# Nanobody design against a glutaredoxin-like protein

The target is a glutaredoxin-like protein from Actinomycetota, and the sequence may cover only one domain of it.

Target sequence: MAANEIEFYWRPGCPFCAMLRDDVERSGLPFTDVNIWEEPEAAARVRSVADGNETVPTVFVGEHALVNPSIGELTALVRAEAPELLPGN

Starting nanobody (VHH), numbered sequentially along the chain like the target: QVQLVEYGGGSVQAGGYLRLSCVASGSTSLILATGWYRQAPGKERELVASIFSTGRIIYADSVKGRFTISRDNAKNTVYLQMNSLKPEDTAVYYCAAWDASNISFAYWGQGTQVTVSS

All structures and binding outcomes here are computational predictions, and none comes from an assay.

## A33F

Predicted affinity for the target decreases sharply following A33F, with the starting design as reference. Binder Ala33, in CDR1, packs against Phe16 in a target helix. With phenylalanine in its place, the candidate has no reliable bound pose. The likely reason is that a rigid ring does not fit a space occupied by a methyl group. The starting design remains the current lead.

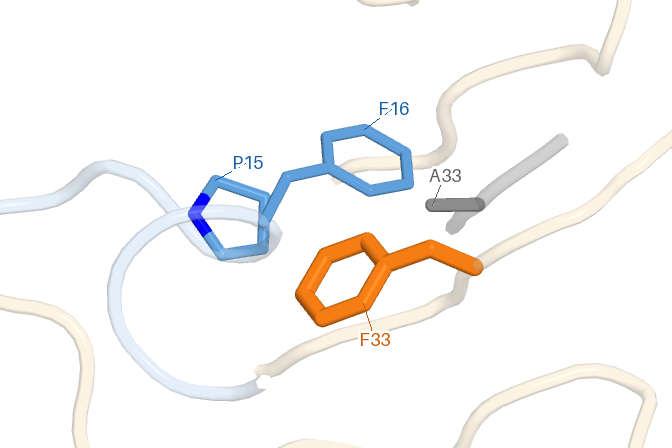
A33F beside target Pro15 and Phe16, with the old side chain in gray, the new one in orange and target residues in blue. Here and below, any dashes link polar atoms that lie close in one sampled model; the text goes by what most predictions agree on, which may be fewer bonds.

## L32F

The L32F variant has lower predicted affinity than the current lead. Binder Leu32, also in CDR1, lies against target Phe16, and so does the phenylalanine that replaces it. The contacts do not explain the loss, though a flat ring may fit less comfortably than a flexible aliphatic chain. Leu32 stays.

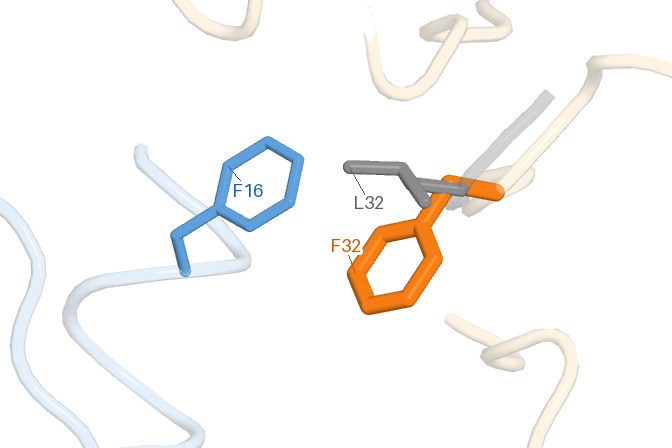
L32F next to target Phe16.

## S104W

With S104W, modelled affinity worsens. Binder Ser104, in CDR3, only grazes Thr55 in a target loop. Tryptophan offers much more surface, but the resulting complex cannot be modelled with confidence. Its bulky indole may be too large for this polar edge of the site. The replacement is dropped.

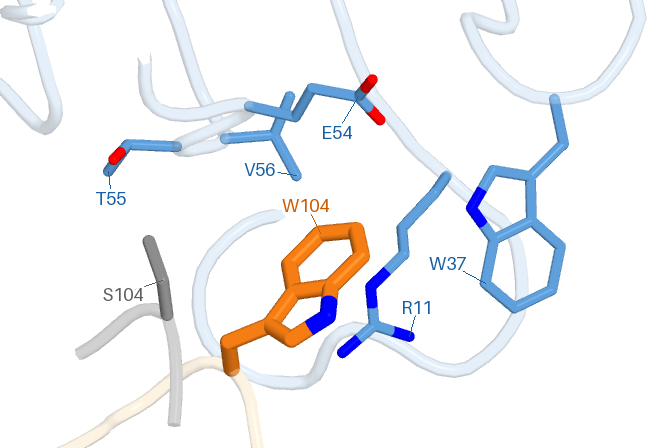
S104W with target Arg11, Trp37, Glu54, Thr55 and Val56.

## A33L

Computed affinity decreases after A33L, relative to the current lead. The binder's Ala33 rests on target Phe16, whereas the leucine candidate yields no dependable pose. Leucine is nonpolar like alanine, so its longer reach is the more probable problem. The lead is unchanged.

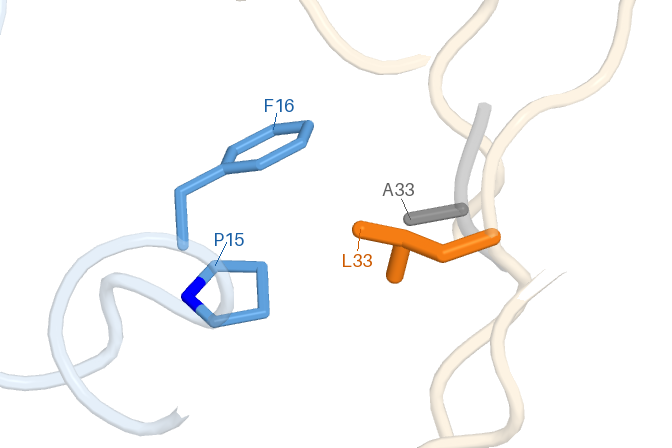
A33L near target Pro15 and Phe16.

## S50L

The S50L variant and the current lead have similar predicted affinity. Binder Ser50, in CDR2, has only marginal contact with target Pro15, and leucine packs against that residue. A nonpolar side chain is a reasonable partner for a proline ring, but the closer contact brings no evident gain. Ser50 is kept.

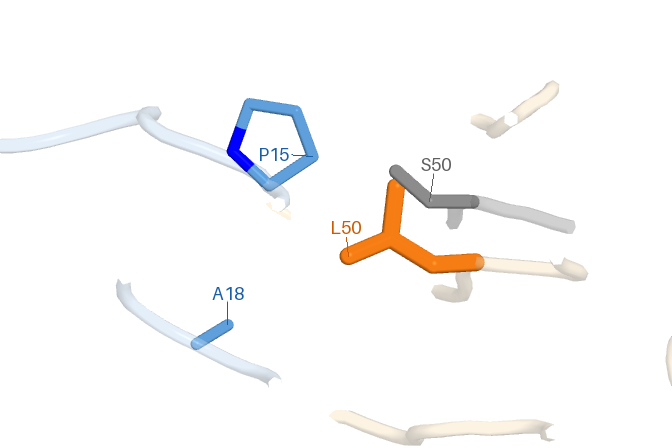
S50L with target Pro15 and Ala18.

## I103F

For I103F, predicted affinity worsens. Binder Ile103, in CDR3, touches target Phe16 along with the loop residues Thr55 and Asn68. Phenylalanine keeps the Phe16 contact and loses those with the loops. This suggests that branched isoleucine fills the junction between helix and loops better than a flat ring does. Ile103 remains.

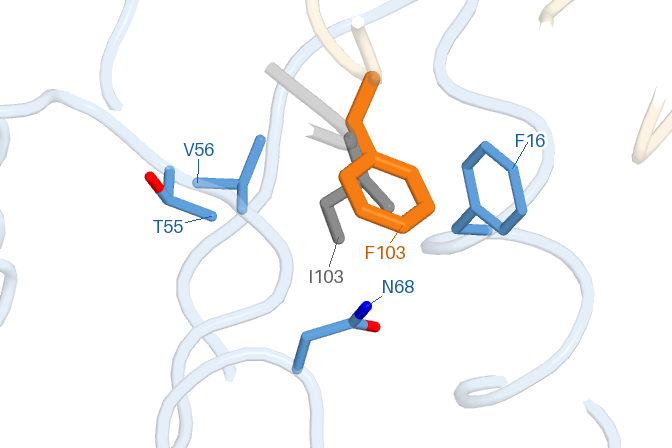
I103F among target Phe16, Thr55, Val56 and Asn68.

## T28I

Modelled affinity is roughly maintained following T28I. Binder position 28 is in CDR1, but neither threonine nor isoleucine makes lasting contact with the target. The added hydrophobic surface therefore has no partner there, which fits the neutral result. The replacement is not carried forward.

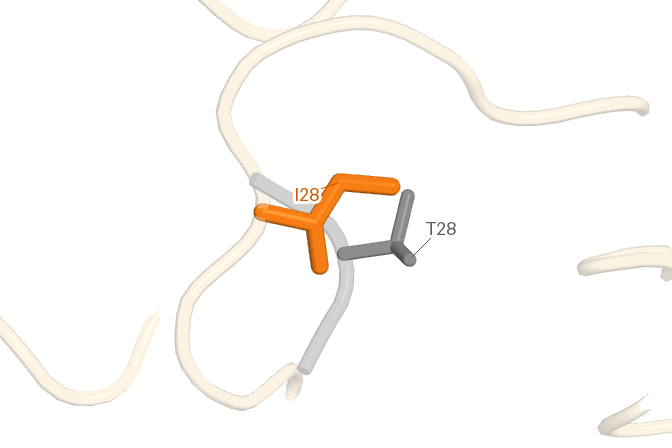
T28I, with the old binder laid onto the new pose and no target residue close enough to draw.

## A33V

The A33V variant has higher predicted affinity than the current lead. Where the binder's alanine reaches only target Phe16, valine packs against both Pro15 and Phe16. Its short, branched side chain appears to fill a small nonpolar gap that leucine and phenylalanine would overfill. This candidate becomes the current lead.

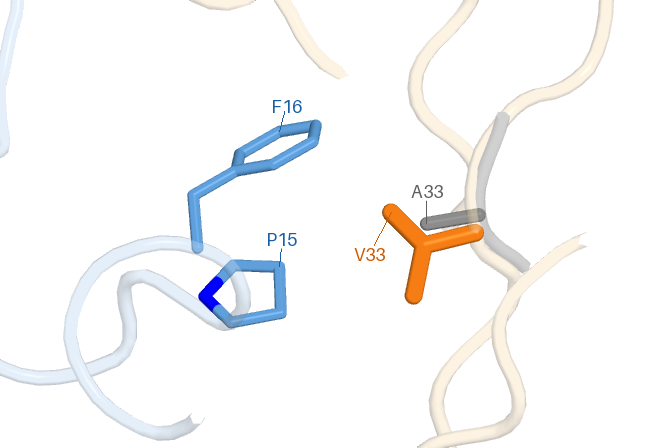
A33V beside target Pro15 and Phe16.

## R56K

With R56K, computed affinity worsens. Binder Arg56, in CDR2, lies on target Met19 and forms salt bridges with Asp22 and Asp23, close to the like charge of target Arg26. Lysine preserves all of this and also packs against Asp22, so the contacts alone do not account for the decline. Arginine's broad guanidinium group may engage the neighboring carboxylates better than a single amino group can. Arg56 stays.

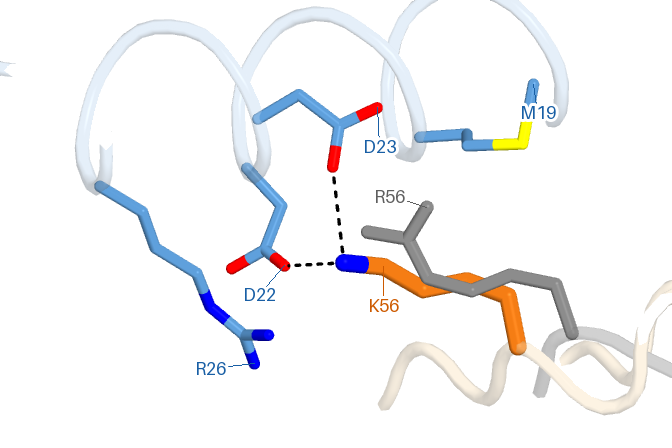
R56K with target Met19, Asp22, Asp23 and Arg26.

## L30S

Predicted affinity is about the same after L30S as in the current lead. Binder Leu30, in CDR1, has no persistent target contact, and neither does serine. Exchanging a hydrophobic side chain for a small polar one seems to matter little away from the interface. The lead keeps Leu30.

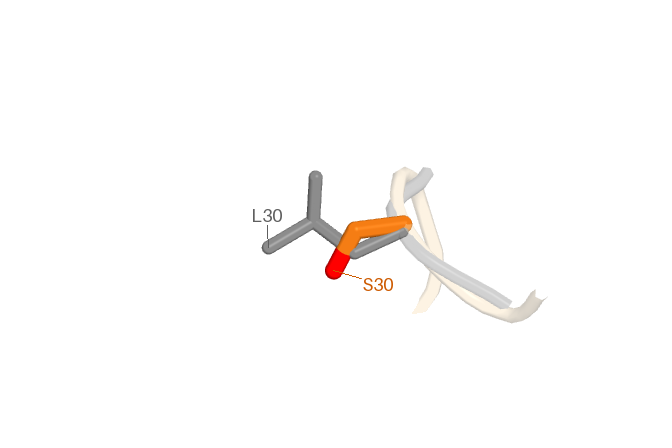
L30S, with no target residue near enough to be shown.

## I103Y

The I103Y variant has lower modelled affinity than the current lead. Like the binder's isoleucine, tyrosine packs against target Phe16 and Asn68. It adds a hydrogen bond to Asn68 but gives up Thr55. Both aromatic replacements at this position lose Thr55 and fare worse, which suggests that the isoleucine's fit is worth more than the new hydrogen bond. Ile103 is retained.

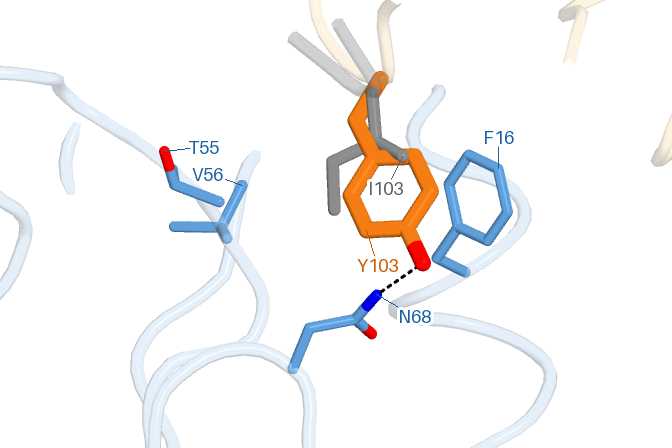
I103Y among target Phe16, Thr55, Val56 and Asn68.

## S104D

For S104D, predicted affinity improves. In the current lead, binder Ser104 just brushes target Glu54 and Thr55. Aspartate packs against Thr55 and forms a hydrogen bond with it, while binder framework residue Leu47 gains contact with target Gly13. A compact hydrogen-bond acceptor seems to suit this loop much better than tryptophan, despite the acidic Glu54 nearby. The new lead carries A33V and S104D.

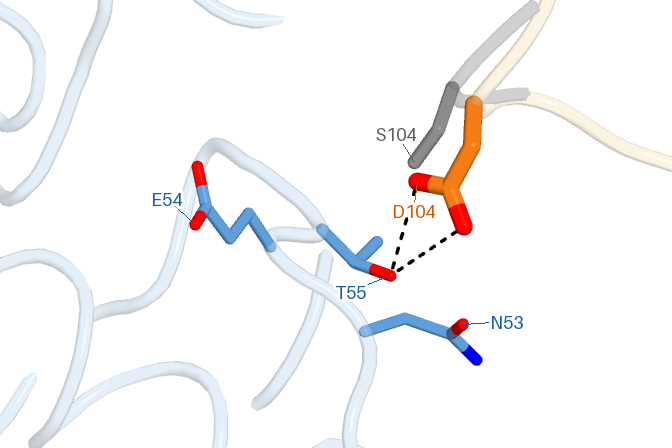
S104D beside target Asn53, Glu54 and Thr55.

## F52M

Computed affinity decreases steeply following F52M, measured against the current lead. Binder Phe52, in CDR2, spans target Pro15, Phe16 and Met19, whereas methionine reaches only Met19. Binder Leu47 also loses its contacts with target Gly13 and Pro15, and a new hydrogen bond from binder Arg56 to the Met19 backbone does not compensate. The broad ring probably seats the binder on this hydrophobic patch in a way that a thin, flexible chain cannot. Phe52 stays.

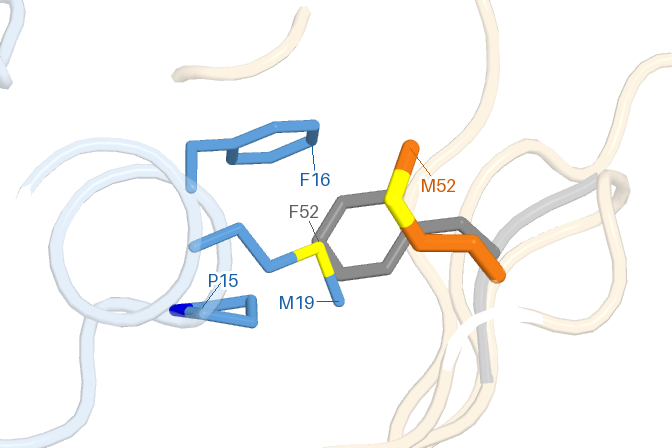
F52M against target Pro15, Phe16 and Met19.

## S50D

The S50D variant has lower predicted affinity than the current lead. Aspartate packs against target Pro15, which the binder's serine hardly reaches. However, binder framework residue Tyr37 loses its hydrogen bond to the target's Gly13 backbone, and binder Leu47 comes away from Gly13 and Pro15. Leucine is tolerated at position 50, so the likely cost is a charge placed against a nonpolar ring rather than added size. The replacement is discarded.

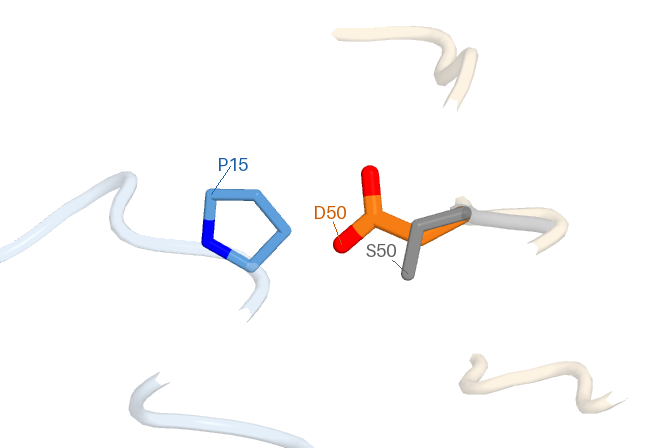
S50D next to target Pro15.

## D104G

With D104G, modelled affinity worsens greatly. Binder Asp104 packs on target Thr55 and hydrogen bonds to it, while glycine has no stable target contact. The neighboring binder residue Ile103 loses Thr55 as well. Removing the side chain probably releases this part of CDR3 from the target loop, and glycine's flexibility may add to the effect. Asp104 is kept.

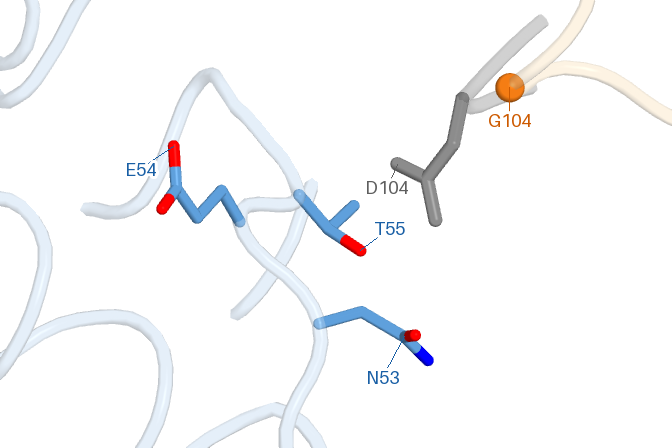
D104G beside target Asn53, Glu54 and Thr55.

## R56H

Predicted affinity decreases after R56H, relative to the current lead. Histidine keeps the binder arginine's contact with target Met19 but forms no salt bridge with Asp22 or Asp23. Binder Ile58 shifts its packing from target Asp22 to Ala18, and binder Leu47 loses target Gly13 and Pro15. Being shorter and mostly uncharged, histidine avoids the like-charge pairing with target Arg26, but it seems a poor match for the acidic pair. Arg56 remains.

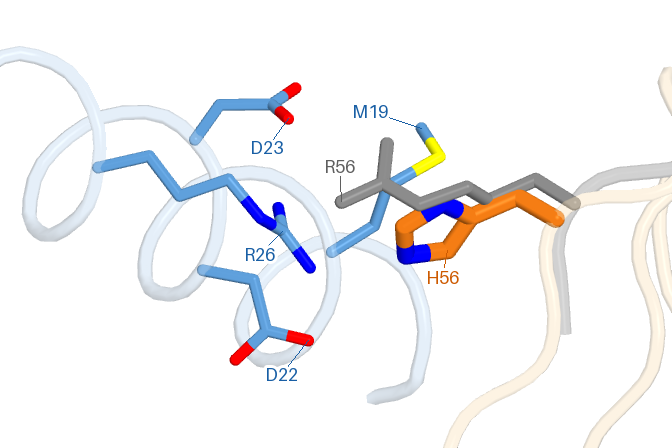
R56H with target Met19, Asp22, Asp23 and Arg26.

## W98Y

The W98Y variant has higher computed affinity than the current lead. Binder Trp98, in CDR3, packs against target Pro15 and Phe16. Tyrosine keeps that packing and adds a hydrogen bond to Arg11 in a target loop, while binder Ile58 gains contact with target Ala18. The gain plausibly comes from a ring that still covers the nonpolar patch and carries a hydroxyl to its polar rim. W98Y joins A33V and S104D in the lead.

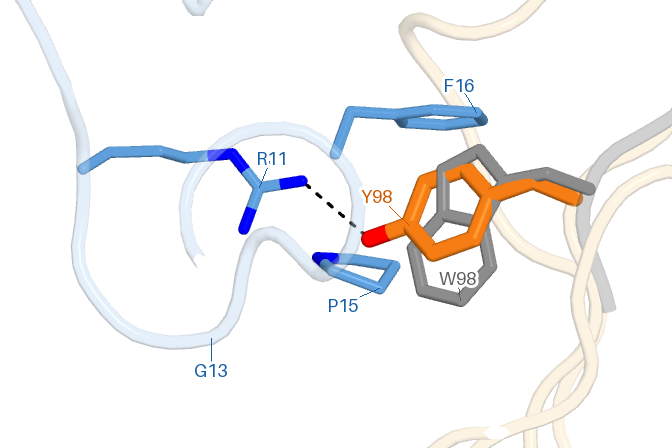
W98Y with target Arg11, Gly13, Pro15 and Phe16.

## I58L

For I58L, predicted affinity is essentially maintained. Binder Ile58, in CDR2, lies along target Ala18, Met19 and Asp22, and leucine touches the same residues. This stretch of helix appears to accept either branching pattern in a side chain of this size. The lead keeps Ile58.

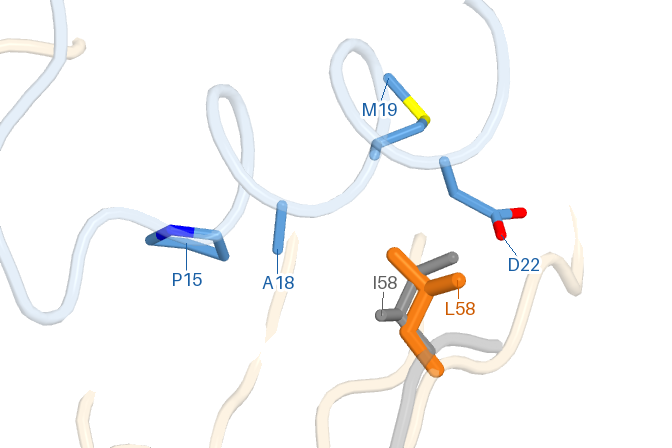
I58L along target Pro15, Ala18, Met19 and Asp22.

## Final design

The best design carries A33V, W98Y and S104D. Its predicted affinity is far higher than that of the starting nanobody, and its interface is modelled with confidence.

Final sequence: QVQLVEYGGGSVQAGGYLRLSCVASGSTSLILVTGWYRQAPGKERELVASIFSTGRIIYADSVKGRFTISRDNAKNTVYLQMNSLKPEDTAVYYCAAYDASNIDFAYWGQGTQVTVSS

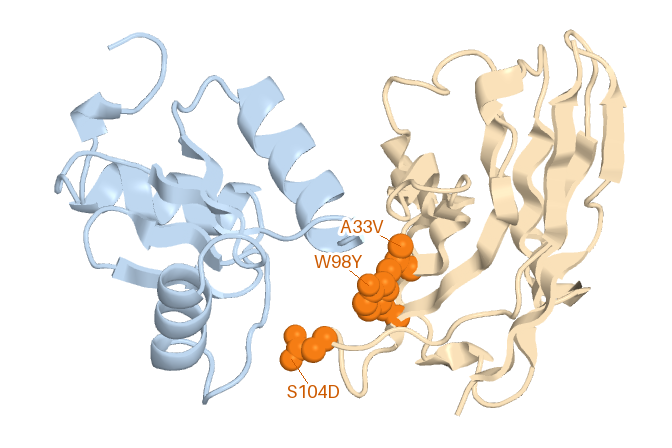
The whole final complex, with the target in pale blue, the binder in pale orange and the side chains that differ from the start as orange spheres.

## What the target wants from a binder

The predictions favor closely fitted nonpolar side chains around target Pro15, Phe16 and Met19. On the binder, that means an aromatic ring at Phe52, a small branched residue at Val33, and aliphatic chains at Leu32 and Ile103. Either isoleucine or leucine serves at binder position 58. Binder framework residues also take part, with Tyr37 hydrogen bonding to the target's Gly13 backbone and Leu47 packing on Gly13 and Pro15.

Around this core, the models favor specific polar partners. Binder Tyr98 hydrogen bonds to target Arg11 while covering Pro15 and Phe16, binder Asp104 holds target Thr55, and binder Arg56 pairs with target Asp22 and Asp23.

The binder replacements to avoid, on these predictions, are leucine or phenylalanine at 33, the aromatic rings tried at 32 and 103, methionine at 52, aspartate at 50, lysine or histidine at 56, and tryptophan or glycine at 104. Binder positions 28 and 30 lie off the modelled interface, and the replacements tried there make little difference.